The target is an HNH endonuclease family protein from Gammaproteobacteria.

Target sequence: MNTRHELLMKQSTSAIDTAGNQCAVYRGRWLDPYTGKTFYEARQVDIDHLVPLRWAWDRGADQWSKAKRVQFANDEVNLFAVQASVNRQKGASGALEWLPPSKSFHCQYVARFTRVVKSYGLVLSDYEQQKFRELEEQKCRG

Starting antibody Fv, numbered sequentially along its heavy (H:) and light (L:) chains: VH: QVQLQESGPGLVKPSQTLSLTCSFSGFSLTAIGSQVGWIRQPSGKGLEWLAYIDWLDDKYYNPSLKSRLTISKDTSKNQVSLKITSVTAADTAVYFCARAKLGRFDYWGQGTLVTVSS VL: DIQMTQSTSSLSASVGDRVTITCRASQRISLFLAWYQQKPGKAVKLLIYYTKFLQSGVPSRFSGSGSGTDYTLTISSLQQEDFATYFCQQQYKLPATFGQGTKLEIK

Here is the predicted structure of the unmutated complex.
Amino acid sequence: MNTRHELLMKQSTSAIDTAGNQCAVYRGRWLDPYTGKTFYEARQVDIDHLVPLRWAWDRGADQWSKAKRVQFANDEVNLFAVQASVNRQKGASGALEWLPPSKSFHCQYVARFTRVVKSYGLVLSDYEQQKFRELEEQKCRG
Amino acid sequence: QVQLQESGPGLVKPSQTLSLTCSFSGFSLTAIGSQVGWIRQPSGKGLEWLAYIDWLDDKYYNPSLKSRLTISKDTSKNQVSLKITSVTAADTAVYFCARAKLGRFDYWGQGTLVTVSS
Amino acid sequence: DIQMTQSTSSLSASVGDRVTITCRASQRISLFLAWYQQKPGKAVKLLIYYTKFLQSGVPSRFSGSGSGTDYTLTISSLQQEDFATYFCQQQYKLPATFGQGTKLEIK
């Protein structure tokens, strides 16, 4: 149900500018936690799924009801407005394959990734479970 | 371009220690999710995983050989080493190093033959 | 340990054929399954991971499927360069374990 425009409107920290018919967000203010940078033009940012939809699909989401899939796709705990080029680098990677450029965000990124995975019952291998625990400890140590 | 190259002695006498080195380029073991592992293949036989070491310096060994294996890394030289103690003819194989990623081996070296013989 | 079984040790096929190679795990591995290609004198190549995800640079004629304990690799139109030995490997838990291989030969 959430569209790119709705999420950009909700997440801007300033008044927004829209296209002439008011159907598309054009300007606003978005602090991107992945980079620590602030963006003012909507074309510079994407709405990213922290746990990517494809990553989840391969780990159990393909068996979910339509309602649960819609919930996951629109769950704001799993959504960030982030620099478009960084989002493209991430792709469908999980937190053991890619971390955002801002090191100060690593602890929160890993912890939230893990929480979403657990709350939605997504499947991890035994090895992945161990490495997520270790990575969270490493990044959140201090 | 990820590349890995094995080096080893070629010939080792029974009861001695086999030492192998993997030199790699195109990635660093300090990068998240990076792992380097060792797999061997006796002639005409299947693949056997031996060990890997990861970016956190955690070491994992095949339980069937664990008492004989030691893996280590030198991240400044982009090298990983494997030692196998008390070798026998059963340790004759082609030895591969490979980059591991979440339980899969996405890039392999070409392998080095090690023969254990008197 | 999770044992991986490839019941067919060799297959004969012609260029253009559709080929299916099977792999069975001794327990459920929850789609954590990879496929490798090995040619004599060459580095082993990863083809597929997580059952169906193609490694970068692998041709789309390769595909994977399966669930639970039963997994398959399919080559939709066999090419000359595809004659090789194929191994499955479970990605679920240590020790990493491989199937014994299926050799694909020219008919």

All structures and binding outcomes here are computed predictions, not measurements.

Q: H:Asp54 forms a salt bridge with target Lys131. Should H:p.Asp54Glu be avoided?

A: Yes, predicted binding drops, so the starting design remains the incumbent, the best so far. The variant cannot be placed reliably on the target. Glutamate keeps the charge, so its extra length is the likely problem.

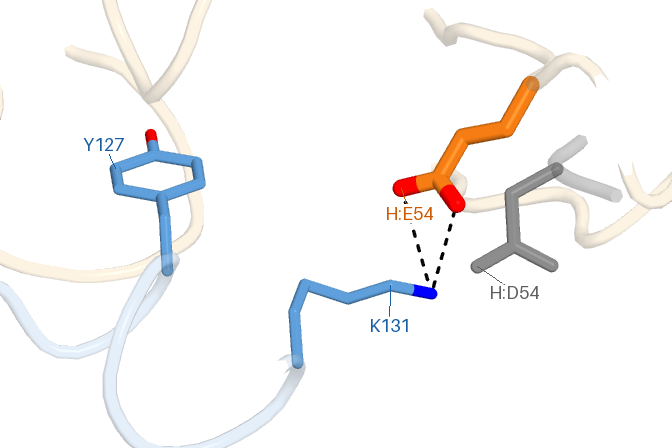
H:p.Asp54Glu, with the old side chain in gray, the new one in orange, and target Tyr127 and Lys131 in blue. Only one of the repeated predictions is pictured each time, with dashes for its possible hydrogen bonds; a bond that most other predictions lack is treated as absent in the text.

Q: L:Gln91 only grazes target Ser125. Does L:p.Gln91Tyr compromise binding?

A: It doesn't; predicted binding is far stronger, and this becomes the incumbent. The tyrosine also just brushes Ser125, so the benefit may be indirect. Elsewhere, H:Asp54 gains a hydrogen bond to target Tyr127, the L:Leu94 backbone gains one to target Asp126, and H:Leu56 meets target Glu134, while L:Tyr92 stops packing against Asp126.

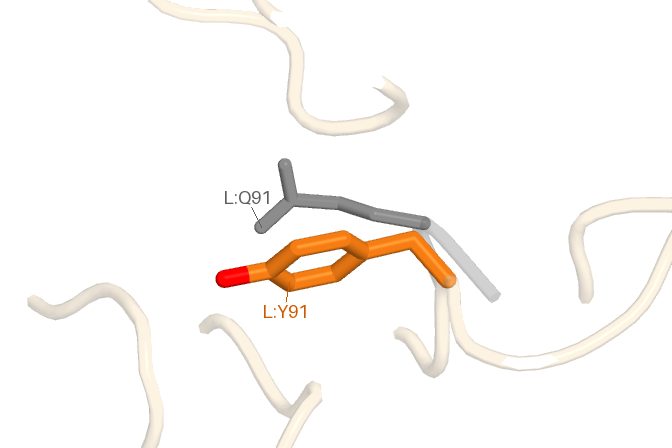
L:p.Gln91Tyr, with no target residue near enough to draw.

Q: L:Phe32 lies against target Val123, Leu124 and Ser125. Should I worry about L:p.Phe32Met?

A: Yes, binding is predicted to worsen. Methionine reaches the same residues, though H:Leu56 loses target Glu134. A flexible chain probably fits this loop less snugly than a flat ring.

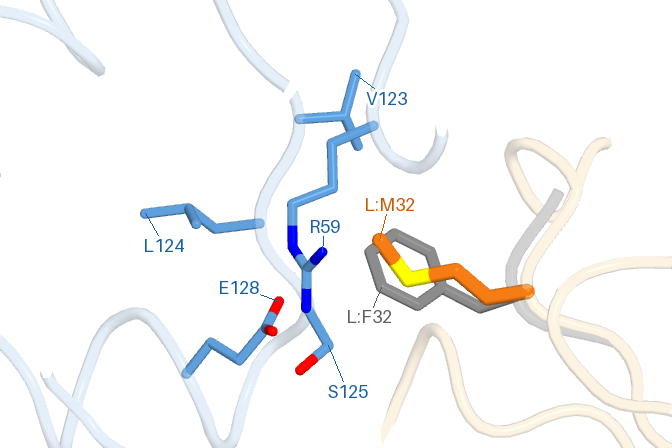
L:p.Phe32Met beside target Val123, Leu124 and Ser125.

Q: H:Ile32 nestles among target Leu96, Glu97, Leu99 and Leu135. How does H:p.Ile32Asp bind compared with the incumbent?

A: Far more weakly, by prediction, and with no dependable binding position. A negative charge is probably unwelcome among leucines and beside a glutamate.

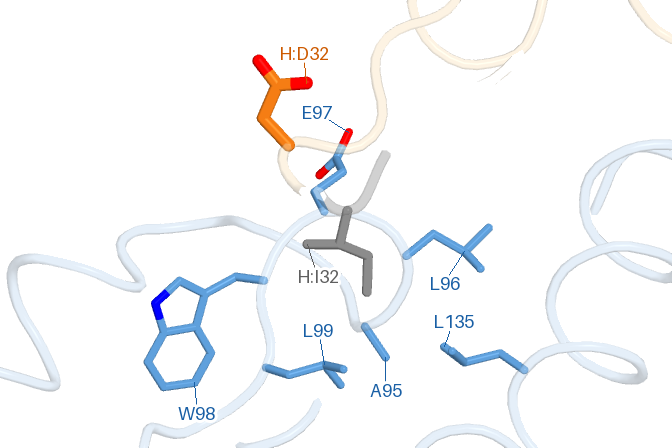
H:p.Ile32Asp among target Leu96, Glu97, Leu99 and Leu135.

Q: H:Tyr52 has no consistent target contact in the incumbent. Should H:p.Tyr52Phe be avoided?

A: Not necessarily; it is predicted to be neutral, and the incumbent stays. The phenylalanine rests against target Tyr127, while H:Ile32 loses target Leu135. The hydroxyl appears dispensable.

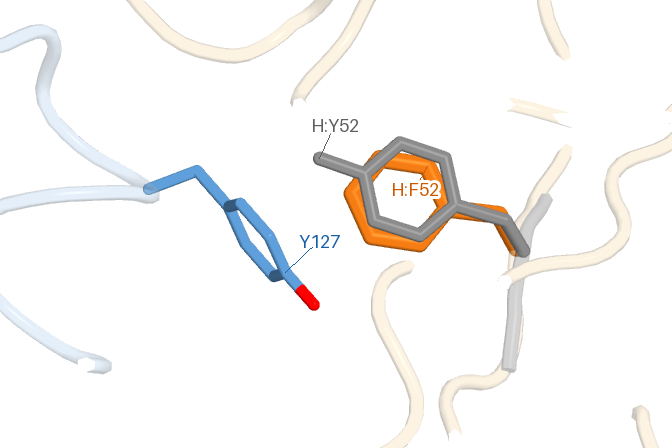
H:p.Tyr52Phe near target Tyr127.

Q: Back to L:Phe32 and its contacts with target Val123 through Ser125. Does L:p.Phe32Asp compromise binding?

A: Yes, predicted binding is severely compromised, and the modelled complex is uncertain. A small, charged side chain presumably cannot replace the ring's broad nonpolar face.

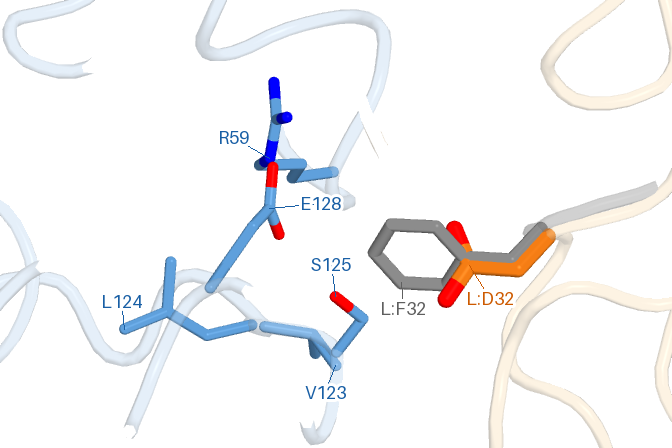
L:p.Phe32Asp overlaid on the incumbent's pose, with target Val123, Leu124 and Ser125.

Q: Framework residue L:Tyr49 makes no lasting contact with the target. Is L:p.Tyr49Phe cause for concern?

A: No, it seems to leave predicted binding alone, so the incumbent stands. Phenylalanine makes no regular contact either, which may explain the indifference, although H:Ile32 loses touch with target Leu135.

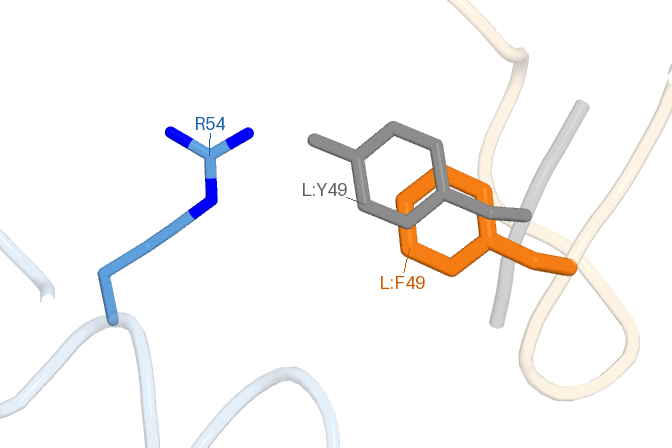
L:p.Tyr49Phe with target Arg54.

Q: H:Asp54 now touches and hydrogen-bonds to target Tyr127, besides pairing with target Lys131. How does H:p.Asp54Val compare with the incumbent?

A: It is expected to bind far more weakly, and no trustworthy pose emerges. Valine can form neither the salt bridge nor a side-chain hydrogen bond, a likely reason for the fall.

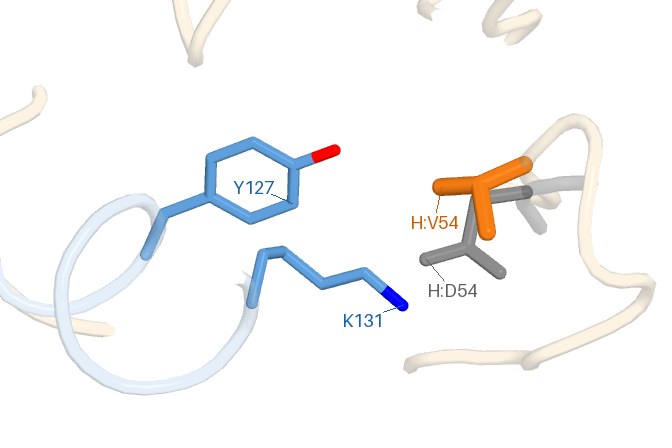
H:p.Asp54Val beside target Tyr127 and Lys131.

Q: H:Leu102, in CDR-H3, presses against target Leu96, Glu97 and Tyr127. Should H:p.Leu102Ala be avoided?

A: Yes, computed binding drops. Alanine touches only target Glu128 and is probably too small to fill the space. L:Phe53 gains target Trp57, but H:Leu56 loses target Glu134 and L:Tyr92 loses target Ser125.

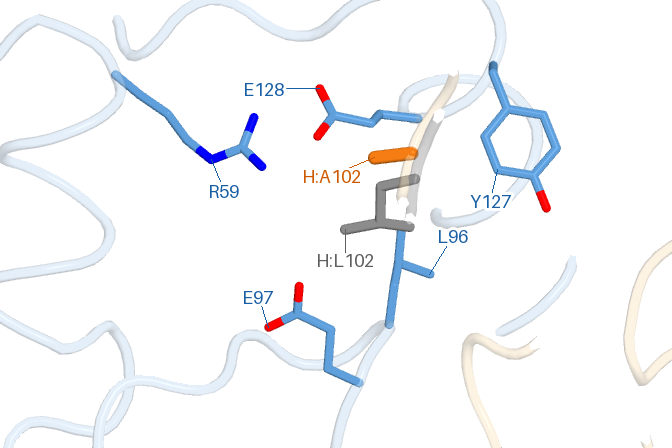
H:p.Leu102Ala among target Leu96, Glu97, Tyr127 and Glu128.

Q: This step returns to H:Asp54, the partner of target Tyr127 and Lys131. Does H:p.Asp54Thr compromise binding?

A: Yes, predicted binding falls sharply, and the variant's placement is unreliable. Threonine is polar but uncharged. Taken with glutamate and valine, it suggests that both aspartate's charge and its short reach matter.

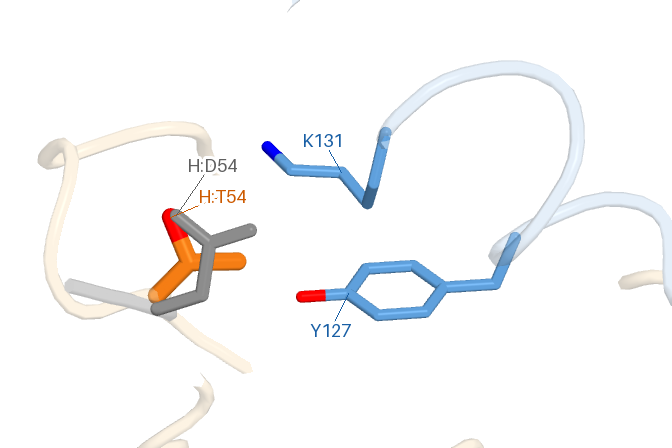
H:p.Asp54Thr overlaid on the incumbent's pose, with target Tyr127 and Lys131.

Q: H:Leu56, in CDR-H2, leans on target Glu134. Should I worry about H:p.Leu56Phe?

A: No, it is predicted to enhance binding, and the mutation joins the incumbent. The ring keeps Glu134 and reaches target Leu135 and Gln138, probably helping by covering more of that helix. Elsewhere, L:Phe53 picks up target Trp57.

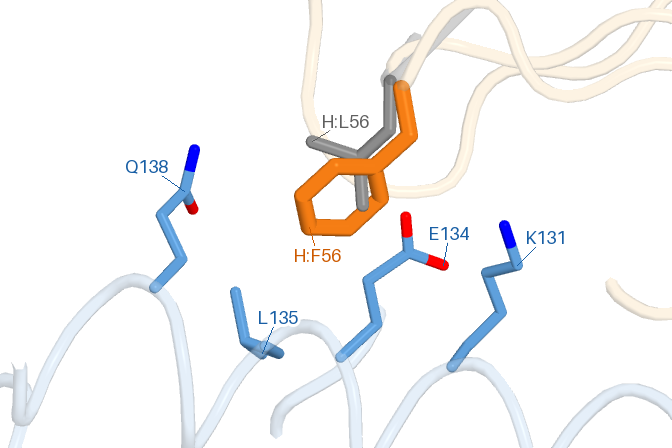
H:p.Leu56Phe alongside target Lys131, Glu134, Leu135 and Gln138.

Q: H:Asp58 forms a salt bridge with target Lys131 but sits near the like charge of target Glu134. How does H:p.Asp58His bind relative to the incumbent?

A: Far more weakly, as modelled. Histidine hydrogen-bonds to both residues and rests against Glu134, but the salt bridge is gone. H:Asp54 also loses target Tyr127, and H:Phe56 loses Glu134. These losses apparently outweigh any relief from repulsion.

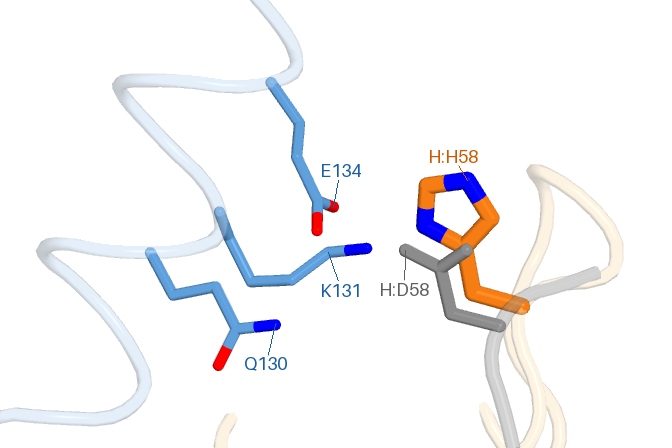
H:p.Asp58His near target Gln130, Lys131 and Glu134.

Q: L:Phe53, in CDR-L2, sits against target Trp57 and Asp58. Should L:p.Phe53Arg be avoided?

A: No, it boosts predicted binding and is carried forward. Arginine touches target Arg54 and Asp58, forming a salt bridge with the latter that likely outweighs repulsion from the former. L:Leu31 gains target Arg59 and L:Tyr92 gains target Val123, while L:Lys93 loses its salt bridge to target Asp126.

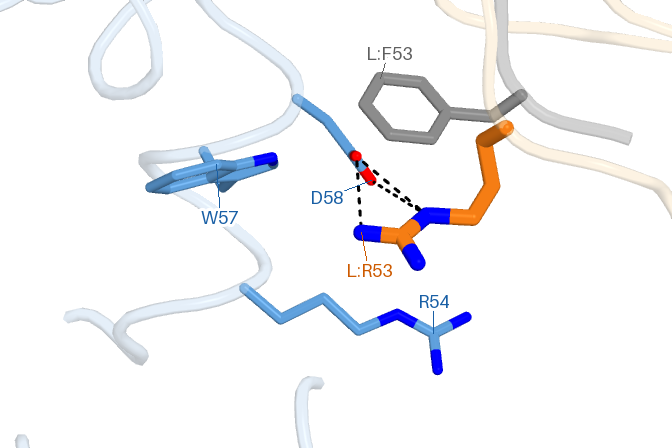
L:p.Phe53Arg beside target Arg54, Trp57 and Asp58.

Q: L:Tyr50 contacts target Asp58 and Arg59, with a hydrogen bond to the arginine. Does L:p.Tyr50Ser compromise binding?

A: No, predicted binding is about the same, and the incumbent stays. Serine keeps only Asp58, L:Leu31 shifts from Arg59 to Asp58, and L:Lys52 loses its salt bridge to target Asp62. New contacts may compensate: L:Tyr49 hydrogen-bonds to target Arg54, and H:Tyr52 meets target Tyr127.

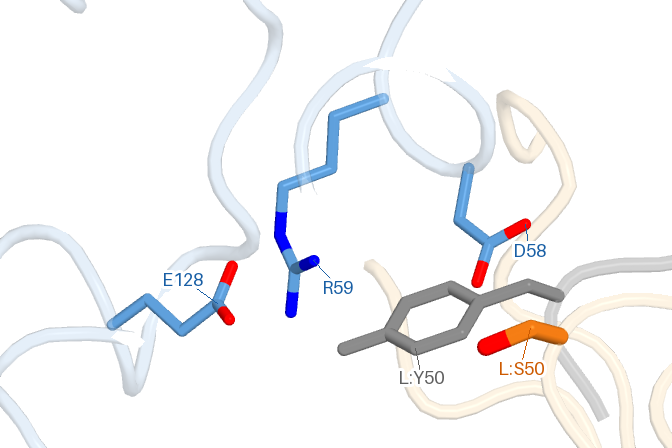
L:p.Tyr50Ser with target Asp58, Arg59 and Glu128.

Q: L:Leu94 hydrogen-bonds through its backbone to target Asp126. Should L:p.Leu94Ser worry me?

A: No, computed binding hardly moves, and the incumbent is retained. The bond survives, and H:Tyr52 gains target Tyr127. A backbone contact presumably depends little on the side chain.

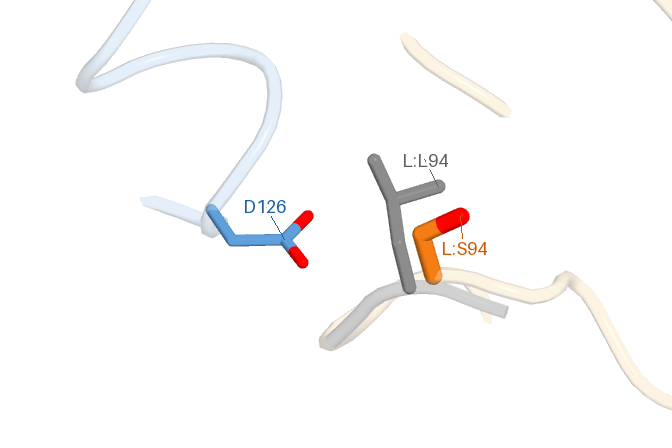
L:p.Leu94Ser next to target Asp126.

Q: H:Leu102 still contacts target Leu96, Glu97 and Tyr127. How does H:p.Leu102Tyr compare with the incumbent?

A: It is predicted to bind more weakly. Tyrosine keeps Leu96 and Glu97 but trades Tyr127 for target Glu128. Packing is also lost between H:Asp54 and Tyr127, L:Leu31 and target Arg59, and L:Arg53 and target Asp58. Where alanine seems too small, tyrosine may be too bulky.

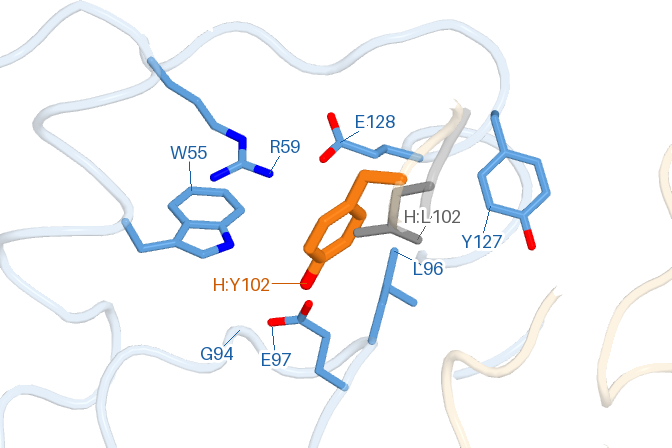
H:p.Leu102Tyr among target Leu96, Glu97, Tyr127 and Glu128.

The top-ranked design is H:p.Leu56Phe + L:p.Phe53Arg + L:p.Gln91Tyr. It has a confidently modelled interface and is predicted to bind far better than the start.

Its sequence: VH: QVQLQESGPGLVKPSQTLSLTCSFSGFSLTAIGSQVGWIRQPSGKGLEWLAYIDWFDDKYYNPSLKSRLTISKDTSKNQVSLKITSVTAADTAVYFCARAKLGRFDYWGQGTLVTVSS VL: DIQMTQSTSSLSASVGDRVTITCRASQRISLFLAWYQQKPGKAVKLLIYYTKRLQSGVPSRFSGSGSGTDYTLTISSLQQEDFATYFCQQYYKLPATFGQGTKLEIK

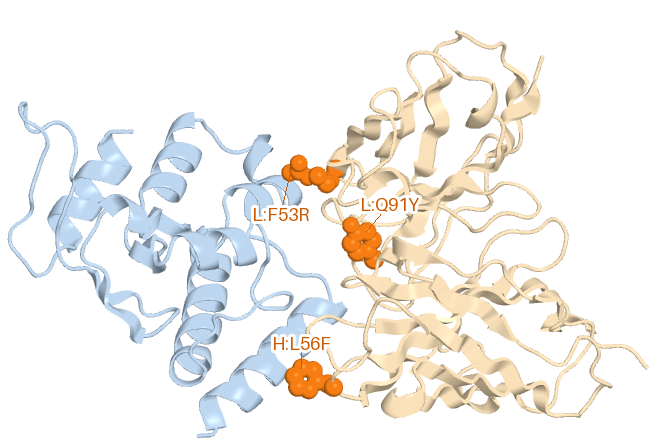
The whole final complex, with the target in pale blue, the binder in pale orange and the mutated side chains as orange spheres.

Against this target, the predictions favor aspartates at H:54 and H:58, both paired with target Lys131. They favor nonpolar side chains against the target loop around Leu96: isoleucine at H:32 and a medium-sized leucine at H:102. Phenylalanine is preferred at L:32, along target Val123 to Ser125, and at H:56, on the target helix bearing Leu135. Arginine at L:53 complements target Asp58, while tyrosine at L:91 brings a large predicted gain that its direct contacts do not explain.

The mutations tried at H:52, L:49, L:50 and L:94 make little predicted difference. The costliest changes in the models, and those most worth avoiding, remove the negative charge from H:54 or H:58, or put one at H:32 or L:32.